# Side-chain edits to a minibinder against a Thermococcus Mrr domain protein

The target is a Thermococcus protein containing a type IV restriction endonuclease Mrr domain, and the sequence used may cover just one domain. The site lay mainly on two helices, with aliphatic and aromatic side chains bordered by charged ones.

Target sequence: MSPIKVKTLTRQIIALADELGFKAVPEYRTPDGTRIDVAILESEEKVLAIELEASFKWFPQRVLYDVVKAHRAGFPELWIVTPFKASPGWVLSYAEEIGLRVRLIDEKETLGELGTFLGRSVFLPGDQV

Starting binder, a helical design of 63 residues: SNEALIRLATRVFQGQESEDEVKEIFSRLMRAIKSDPEFERKLSKAMSKAHREWRARKAREAQ

Predicted complex (target, then binder):
């Protein structure tokens, strides 16, 4: 994923989140001083952490760091957006042990997946939970 | 010990561990995090420091 594609995708994530009634904060600063690429909030509730991983080099190490950041910051779900299909499936299973749902998302499918994910939480007409 | 496990985790940023070794480290870290929130805080600080040092090294190598 090129730097230009990262900036474009970030703007598109922000616009989509705003359209659906969510707040997207790029370069979200955690109390630990770490930064998450994009944080999605609903009325200050932490909904989704998004990390845009453009490089496969040292990918398991970067994913480990991404998991710790998101969990420590209190997010229930983390998306790792990558142009690569390589997936250390064991990362997802191990993150579930601490209550963090992790998804590996193809960069081309990110906006569609985000719309479905956020729309599901907002778009429940007439249903009572 | 928890300190030894944190040191082991920060070594993965040196890039010498195999994927199987990283997988084992990850598994141990998740169990420690689950049982001790203070461990996770210390881990987060140590990994953040290791990540910053790794980035500084890469910047020097790009000169």
């Amino acid at each position: 994923m090129s730097p230009i594609k990262v900036k474009t995708l970030t703007r598109q994530i922000i616009a989509l989140a705003d359209e659906l009634g969510f707040k997207a904060v790029p370069e979200y600063r955690t109390p630990d001083g770490t930064r998450i690429d994009v944080a999605i909030l609903e009325s200050e509730e932490k909904v989704l952490a998004i990390e845009l991983e453009a490089s496969f080099k040292w990918f398991p190490q970067r994913v480990l760091y991404d998991v710790v950041k998101a969990h420590r910051a209190g997010f229930p779900e983390l998306w790792i957006v990558t142009p690569f299909k390589a997936s250390p499936g064991w990362v997802l299973s191990y993150a579930e042990e601490i209550g963090l749902r992790v998804r590996l998302i193809d960069e081309k499918e990110t906006l569609g997946e985000l719309g479905t994910f956020l729309g599901r939480s907002v778009f429940l007409p007439g249903d009572q939970v | 010990s928890n300190e030894a496990l944190i040191r082991l985790a920060t070594r993965v940023f040196q890039g010498q561990e195999s994927e199987d070794e990283v997988k084992e480290i990850f598994s141990r870290l998740m169990r420690a995090i689950k049982s001790d929130p203070e461990f996770e805080r210390k881990l987060s600080k140590a990994m953040s420091k290791a990540h910053r040092e790794w980035r500084a090294r890469k910047a020097r190598e790009a000169q």

All structures and changes in binding described here were computed, with nothing measured at the bench. Each variant was built on and compared with the working design, meaning the best so far, and its edits were kept only if the prediction improved.

## Helix 2 and the middle of helix 3

M30A shortened a methionine on binder helix 2 that lay against target V67, Y94 and I98. Predicted affinity was lower. The alanine touched target Y94 and E97 but missed V67 and I98, and neighboring binder residues lost contacts too. The long nonpolar chain had probably filled space that a methyl group could not.

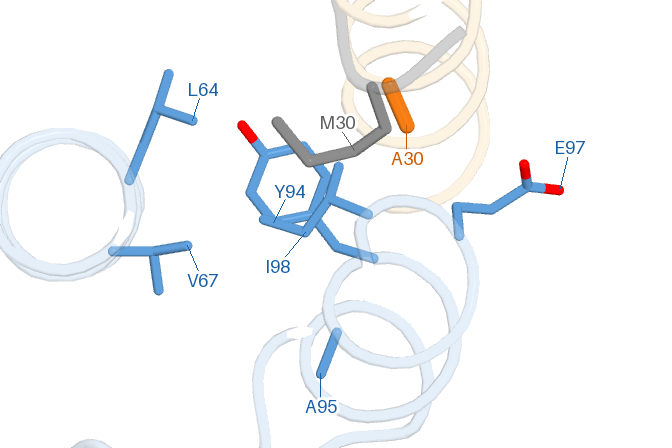
M30A near target V67, Y94 and I98, with the old side chain gray, the new one orange and target residues blue. In every panel, a dashed line is a polar contact in that particular model; the description keeps to bonds found in a majority of the models.

One turn away, S27A removed the hydroxyl from a serine resting on target Y94. Predicted binding was about the same. Alanine still met the ring, so the hydroxyl seemed dispensable.

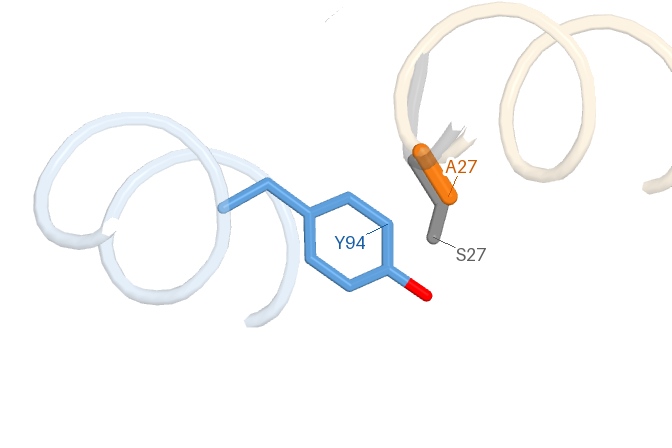
S27A beside target Y94.

On helix 3, S44L replaced a serine hydrogen-bonded to target D32. This variant was predicted to bind better and became the working design. Leucine gave up the hydrogen bond but reached target D32, T34, Y65, V68, K69 and R72. The broader packing likely outweighed that loss, since even lysine and arginine offer nonpolar stems to lean on.

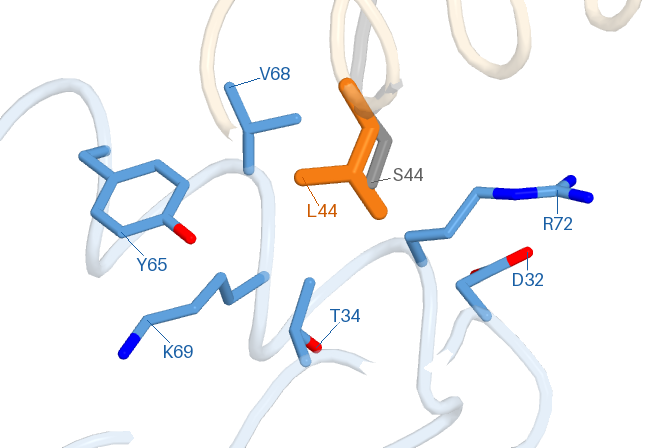
S44L among target D32, T34, Y65, V68, K69 and R72.

## Along the target's aromatic residues

K23H/H51F changed a helix 2 lysine lying across target W90 and Y94, and a helix 3 histidine touching target Y65. The pair lowered predicted affinity. Binder H23 retained only target W90, while F51 met target R62 and Y65. Binder F26 and L43 also lost target V67 and V68, respectively, suggesting looser packing that could have come from either edit.

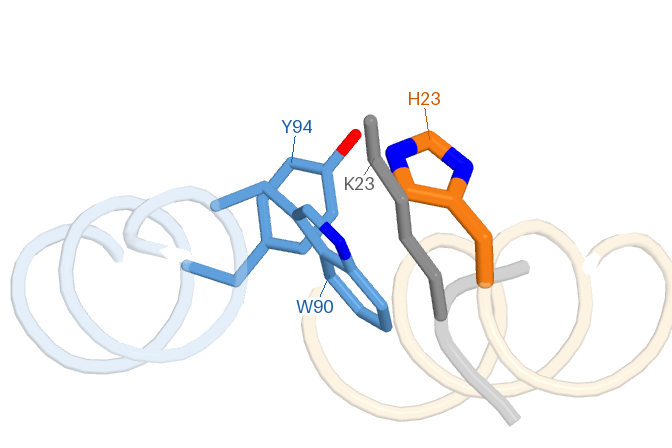
K23H beside target W90 and Y94.

F26Q/L43P replaced the helix 2 phenylalanine nestled among target L64, V67, W90, V91 and Y94, along with a helix 3 leucine on target V68. The variant was predicted to bind far worse and could not be placed reliably on the target. Burying a polar amide and putting proline in a helix were both plausible causes.

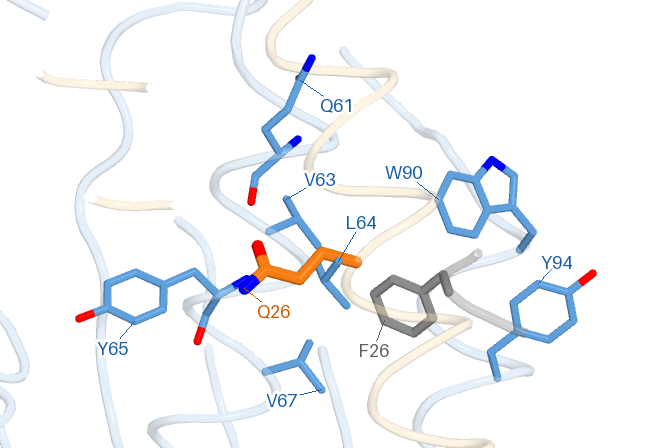
F26Q overlaid on the earlier design's pose, near target L64, V67, W90 and Y94.

F26H/L44Y put histidine in that same hydrophobic pocket and tyrosine in place of the leucine bordered by target D32, V68 and R72. Predicted affinity was far lower, with no dependable binding geometry. Histidine's polarity or tyrosine's bulk could have been responsible.

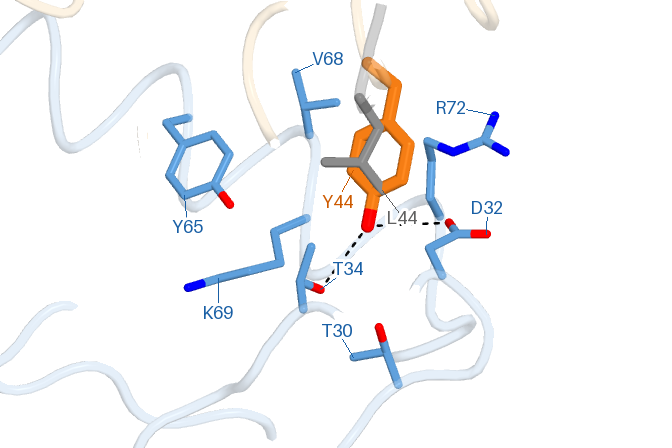
L44Y among target D32, T34, Y65, V68, K69 and R72.

E19Y/K34L altered opposite ends of helix 2, where the glutamate touched target P60 and the lysine only grazed target E97 and I98. The result was predicted to bind worse. Tyrosine added target W90 and leucine settled against E97 and I98, but binder F26 lost target V67. Gains at the edges may have come at the center's expense.

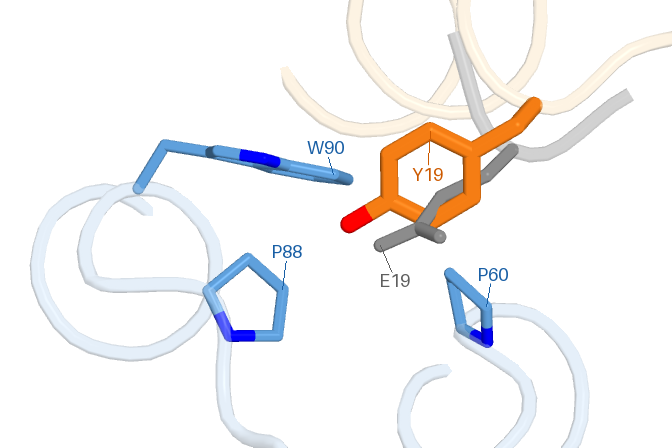
E19Y near target P60, P88 and W90.

V22I/H51D enlarged a helix 2 valine on target P60 and put an acid in place of the histidine on target Y65. Predicted affinity was higher, and both edits were carried forward. Isoleucine stayed on P60, while aspartate kept Y65 and formed a salt bridge to target R62, although binder R55 now sat near that like charge. Snugger packing or the charge pair might have helped; this variant alone could not distinguish them.

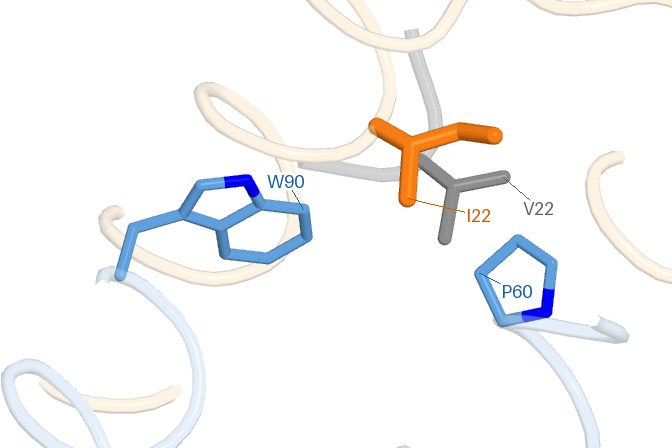
V22I near target P60 and W90.

## The hydrophobic pocket and its polar borders

F26L exchanged the ring among target L64, V67, W90, V91 and Y94 for a branched aliphatic chain. Predicted affinity came out far lower. Leucine kept L64, W90 and V91 but fell short of V67 and Y94, suggesting that the pocket required size and shape as well as hydrophobicity.

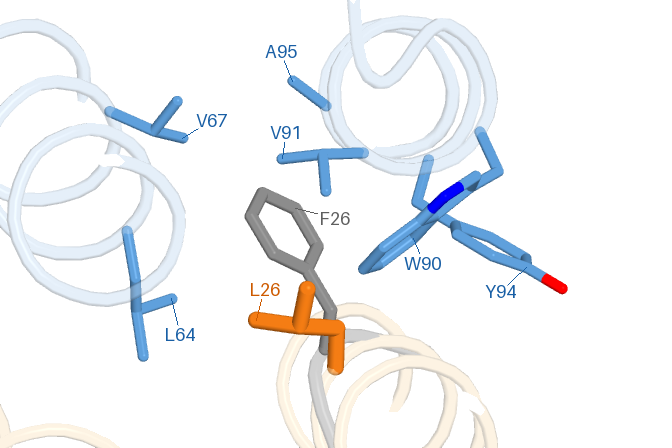
F26L among target L64, V67, W90, V91 and Y94.

E19W/E40R replaced two glutamates: the first was then hydrogen-bonded to target W90, and the second, on helix 3, to target H71 beside R72. This pair was predicted to bind far worse, and its placement was uncertain. Arginine may have been repelled by target R72, though the bulky tryptophan could also have interfered.

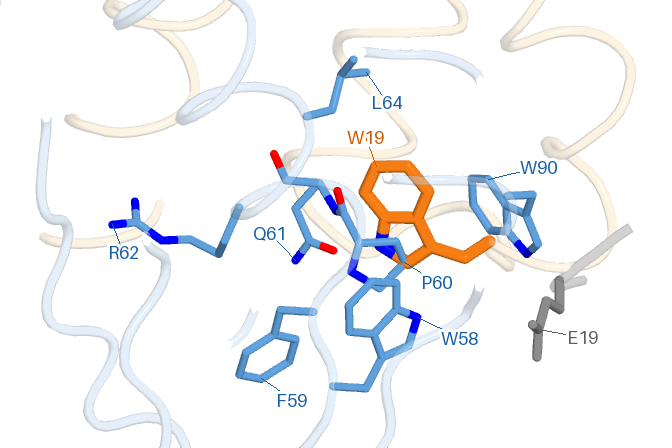
E19W overlaid on the earlier design's pose, near target P60, Q61 and W90.

M30N/S48V changed the methionine on target V67, Y94 and I98, plus a helix 3 serine hydrogen-bonded to target Y65. Much lower predicted affinity followed. Like alanine before it, asparagine lost V67 and I98, while valine touched Y65 without the hydrogen bond. Either loss may have mattered, and a new salt bridge from binder K34 to target E97 did not compensate.

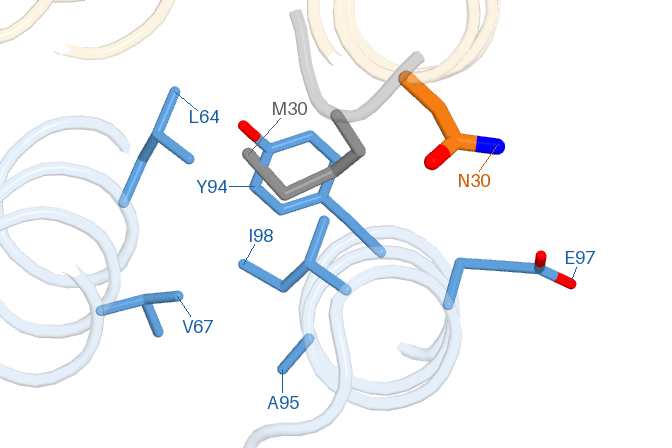
M30N near target V67, Y94, E97 and I98.

D51H restored the original histidine, replacing the aspartate that paired with target R62 and touched Y65. Predicted affinity hardly moved, so the working design kept aspartate. Histidine held Y65 without the salt bridge, and the like-charge encounter between binder R55 and target R62 vanished too. Those effects may have cancelled, pointing to V22I as the likelier source of the earlier gain.

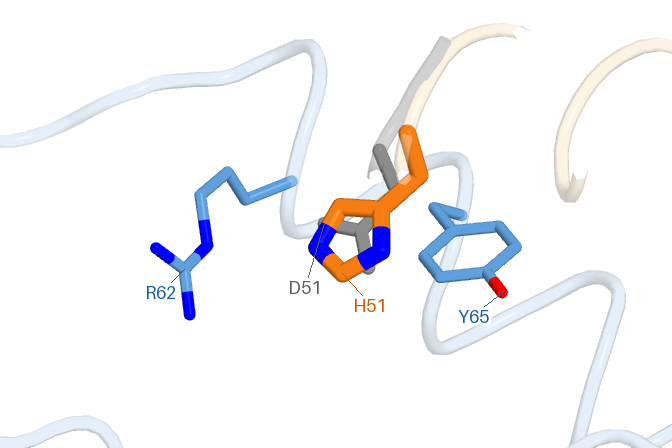
D51H beside target R62 and Y65.

Farther along helix 3, W54S removed a tryptophan then resting on target F59 and R62. The variant was predicted to bind worse. Serine made no lasting contact, so the broad indole ring had probably supplied useful packing at this edge.

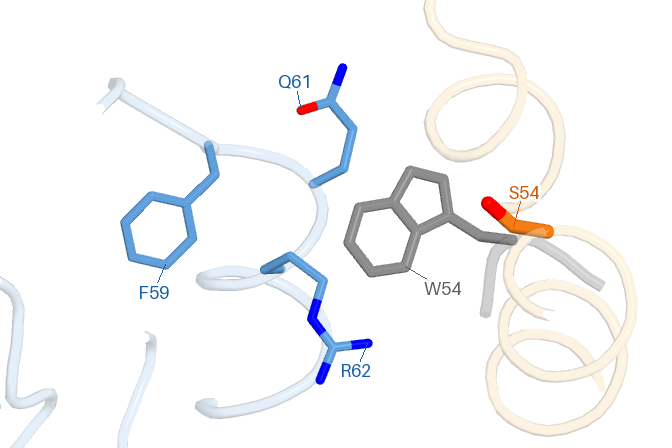
W54S near target F59, Q61 and R62.

F26M put a flexible chain where the ring met target L64, V67, W90, V91 and Y94. Predicted affinity was much lower. Methionine reached L64, W90 and Y94 but missed V67 and V91. As with leucine, binder L43 also lost target V68, hinting that the rigid ring helped seat helix 3 as well.

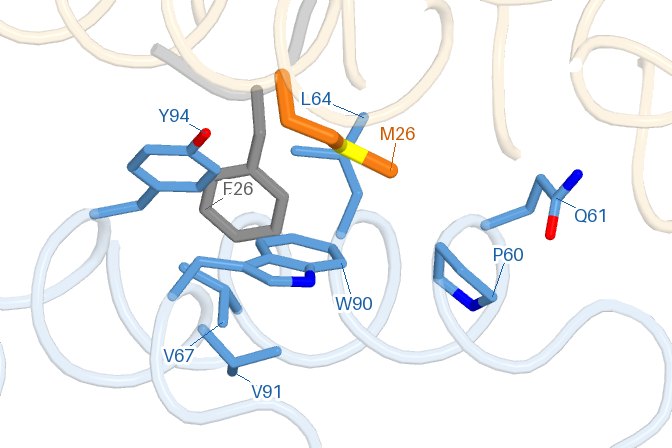
F26M among target L64, V67, W90, V91 and Y94.

E40H replaced the glutamate that hydrogen-bonded to target H71 and lay against R72. This single edit was predicted to bind far worse. Histidine still touched both residues, but its hydrogen bond went to the backbone of target V68. The bond to H71, a negative charge near R72, or both probably mattered.

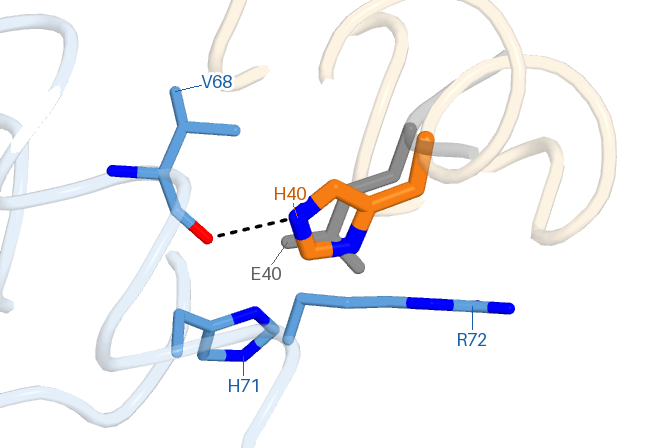
E40H beside target V68, H71 and R72.

K34R swapped the lysine skimming target E97 and I98 for another positive residue. Predicted binding was essentially unchanged, and lysine stayed. Arginine lay against both and hydrogen-bonded to the backbone of target E97, but such edge contacts may have offered little over contact with water.

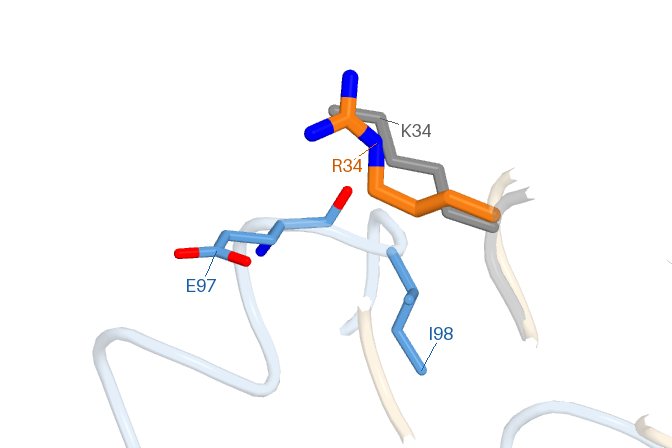
K34R beside target E97 and I98.

## Helix 1

F13I reduced a helix 1 phenylalanine touching target Q61 and Y65. Predicted affinity was higher, and the edit joined the working design. Isoleucine kept only Y65, while binder E19 regained target P60. The smaller residue may have let the helices settle differently, but the contacts did not clearly explain the gain.

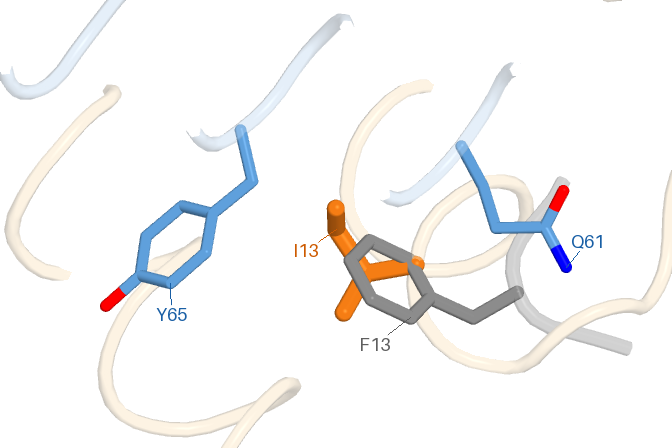
F13I beside target Q61 and Y65.

T10V replaced a threonine that had no persistent contact with the target. Predicted affinity stayed about level, and the edit was dropped. Valine did not engage the target either, which probably explained the result.

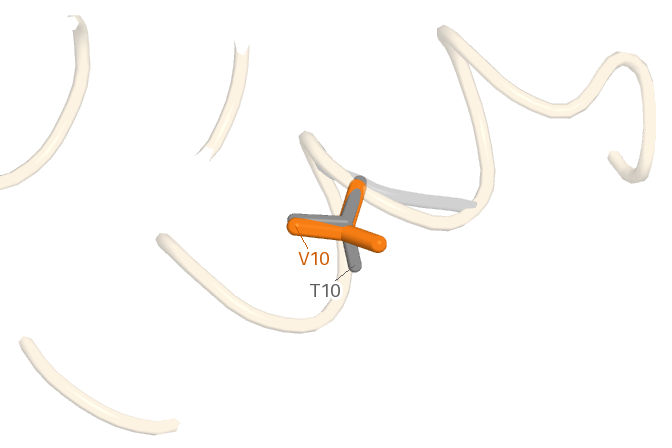
T10V, with no target residue near enough to draw.

## What this target wants from a binder

The best design carried F13I/V22I/S44L/H51D. It had a confidently modelled interface and was predicted to bind far better than the start.

Final sequence: SNEALIRLATRVIQGQESEDEIKEIFSRLMRAIKSDPEFERKLLKAMSKADREWRARKAREAQ

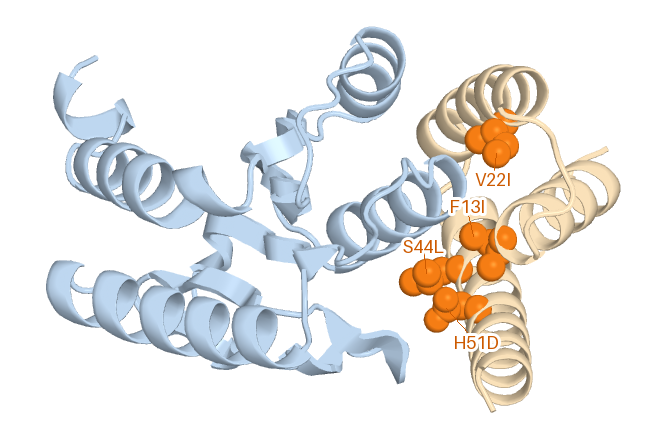
The final complex, with the target pale blue, the binder pale orange and side chains changed from the start as orange spheres.

The predictions favored a well-filled hydrophobic center: phenylalanine at binder position 26, a long nonpolar chain such as methionine at 30, and leucine over serine at 44. Around it they favored glutamate at 40, facing target H71 and R72, and tryptophan at 54, against target R62. Isoleucine suited binder position 13 and probably 22, while positions 10, 27, 34 and 51 tolerated the single edits tried.

They argued against replacing binder F26, even with leucine or methionine, against shortening M30 or W54, and against giving up the acid at 40. Extra contacts at the rim were no guarantee of higher predicted affinity, and every variant seen to lose the contact between binder position 26 and target V67 was predicted to bind worse.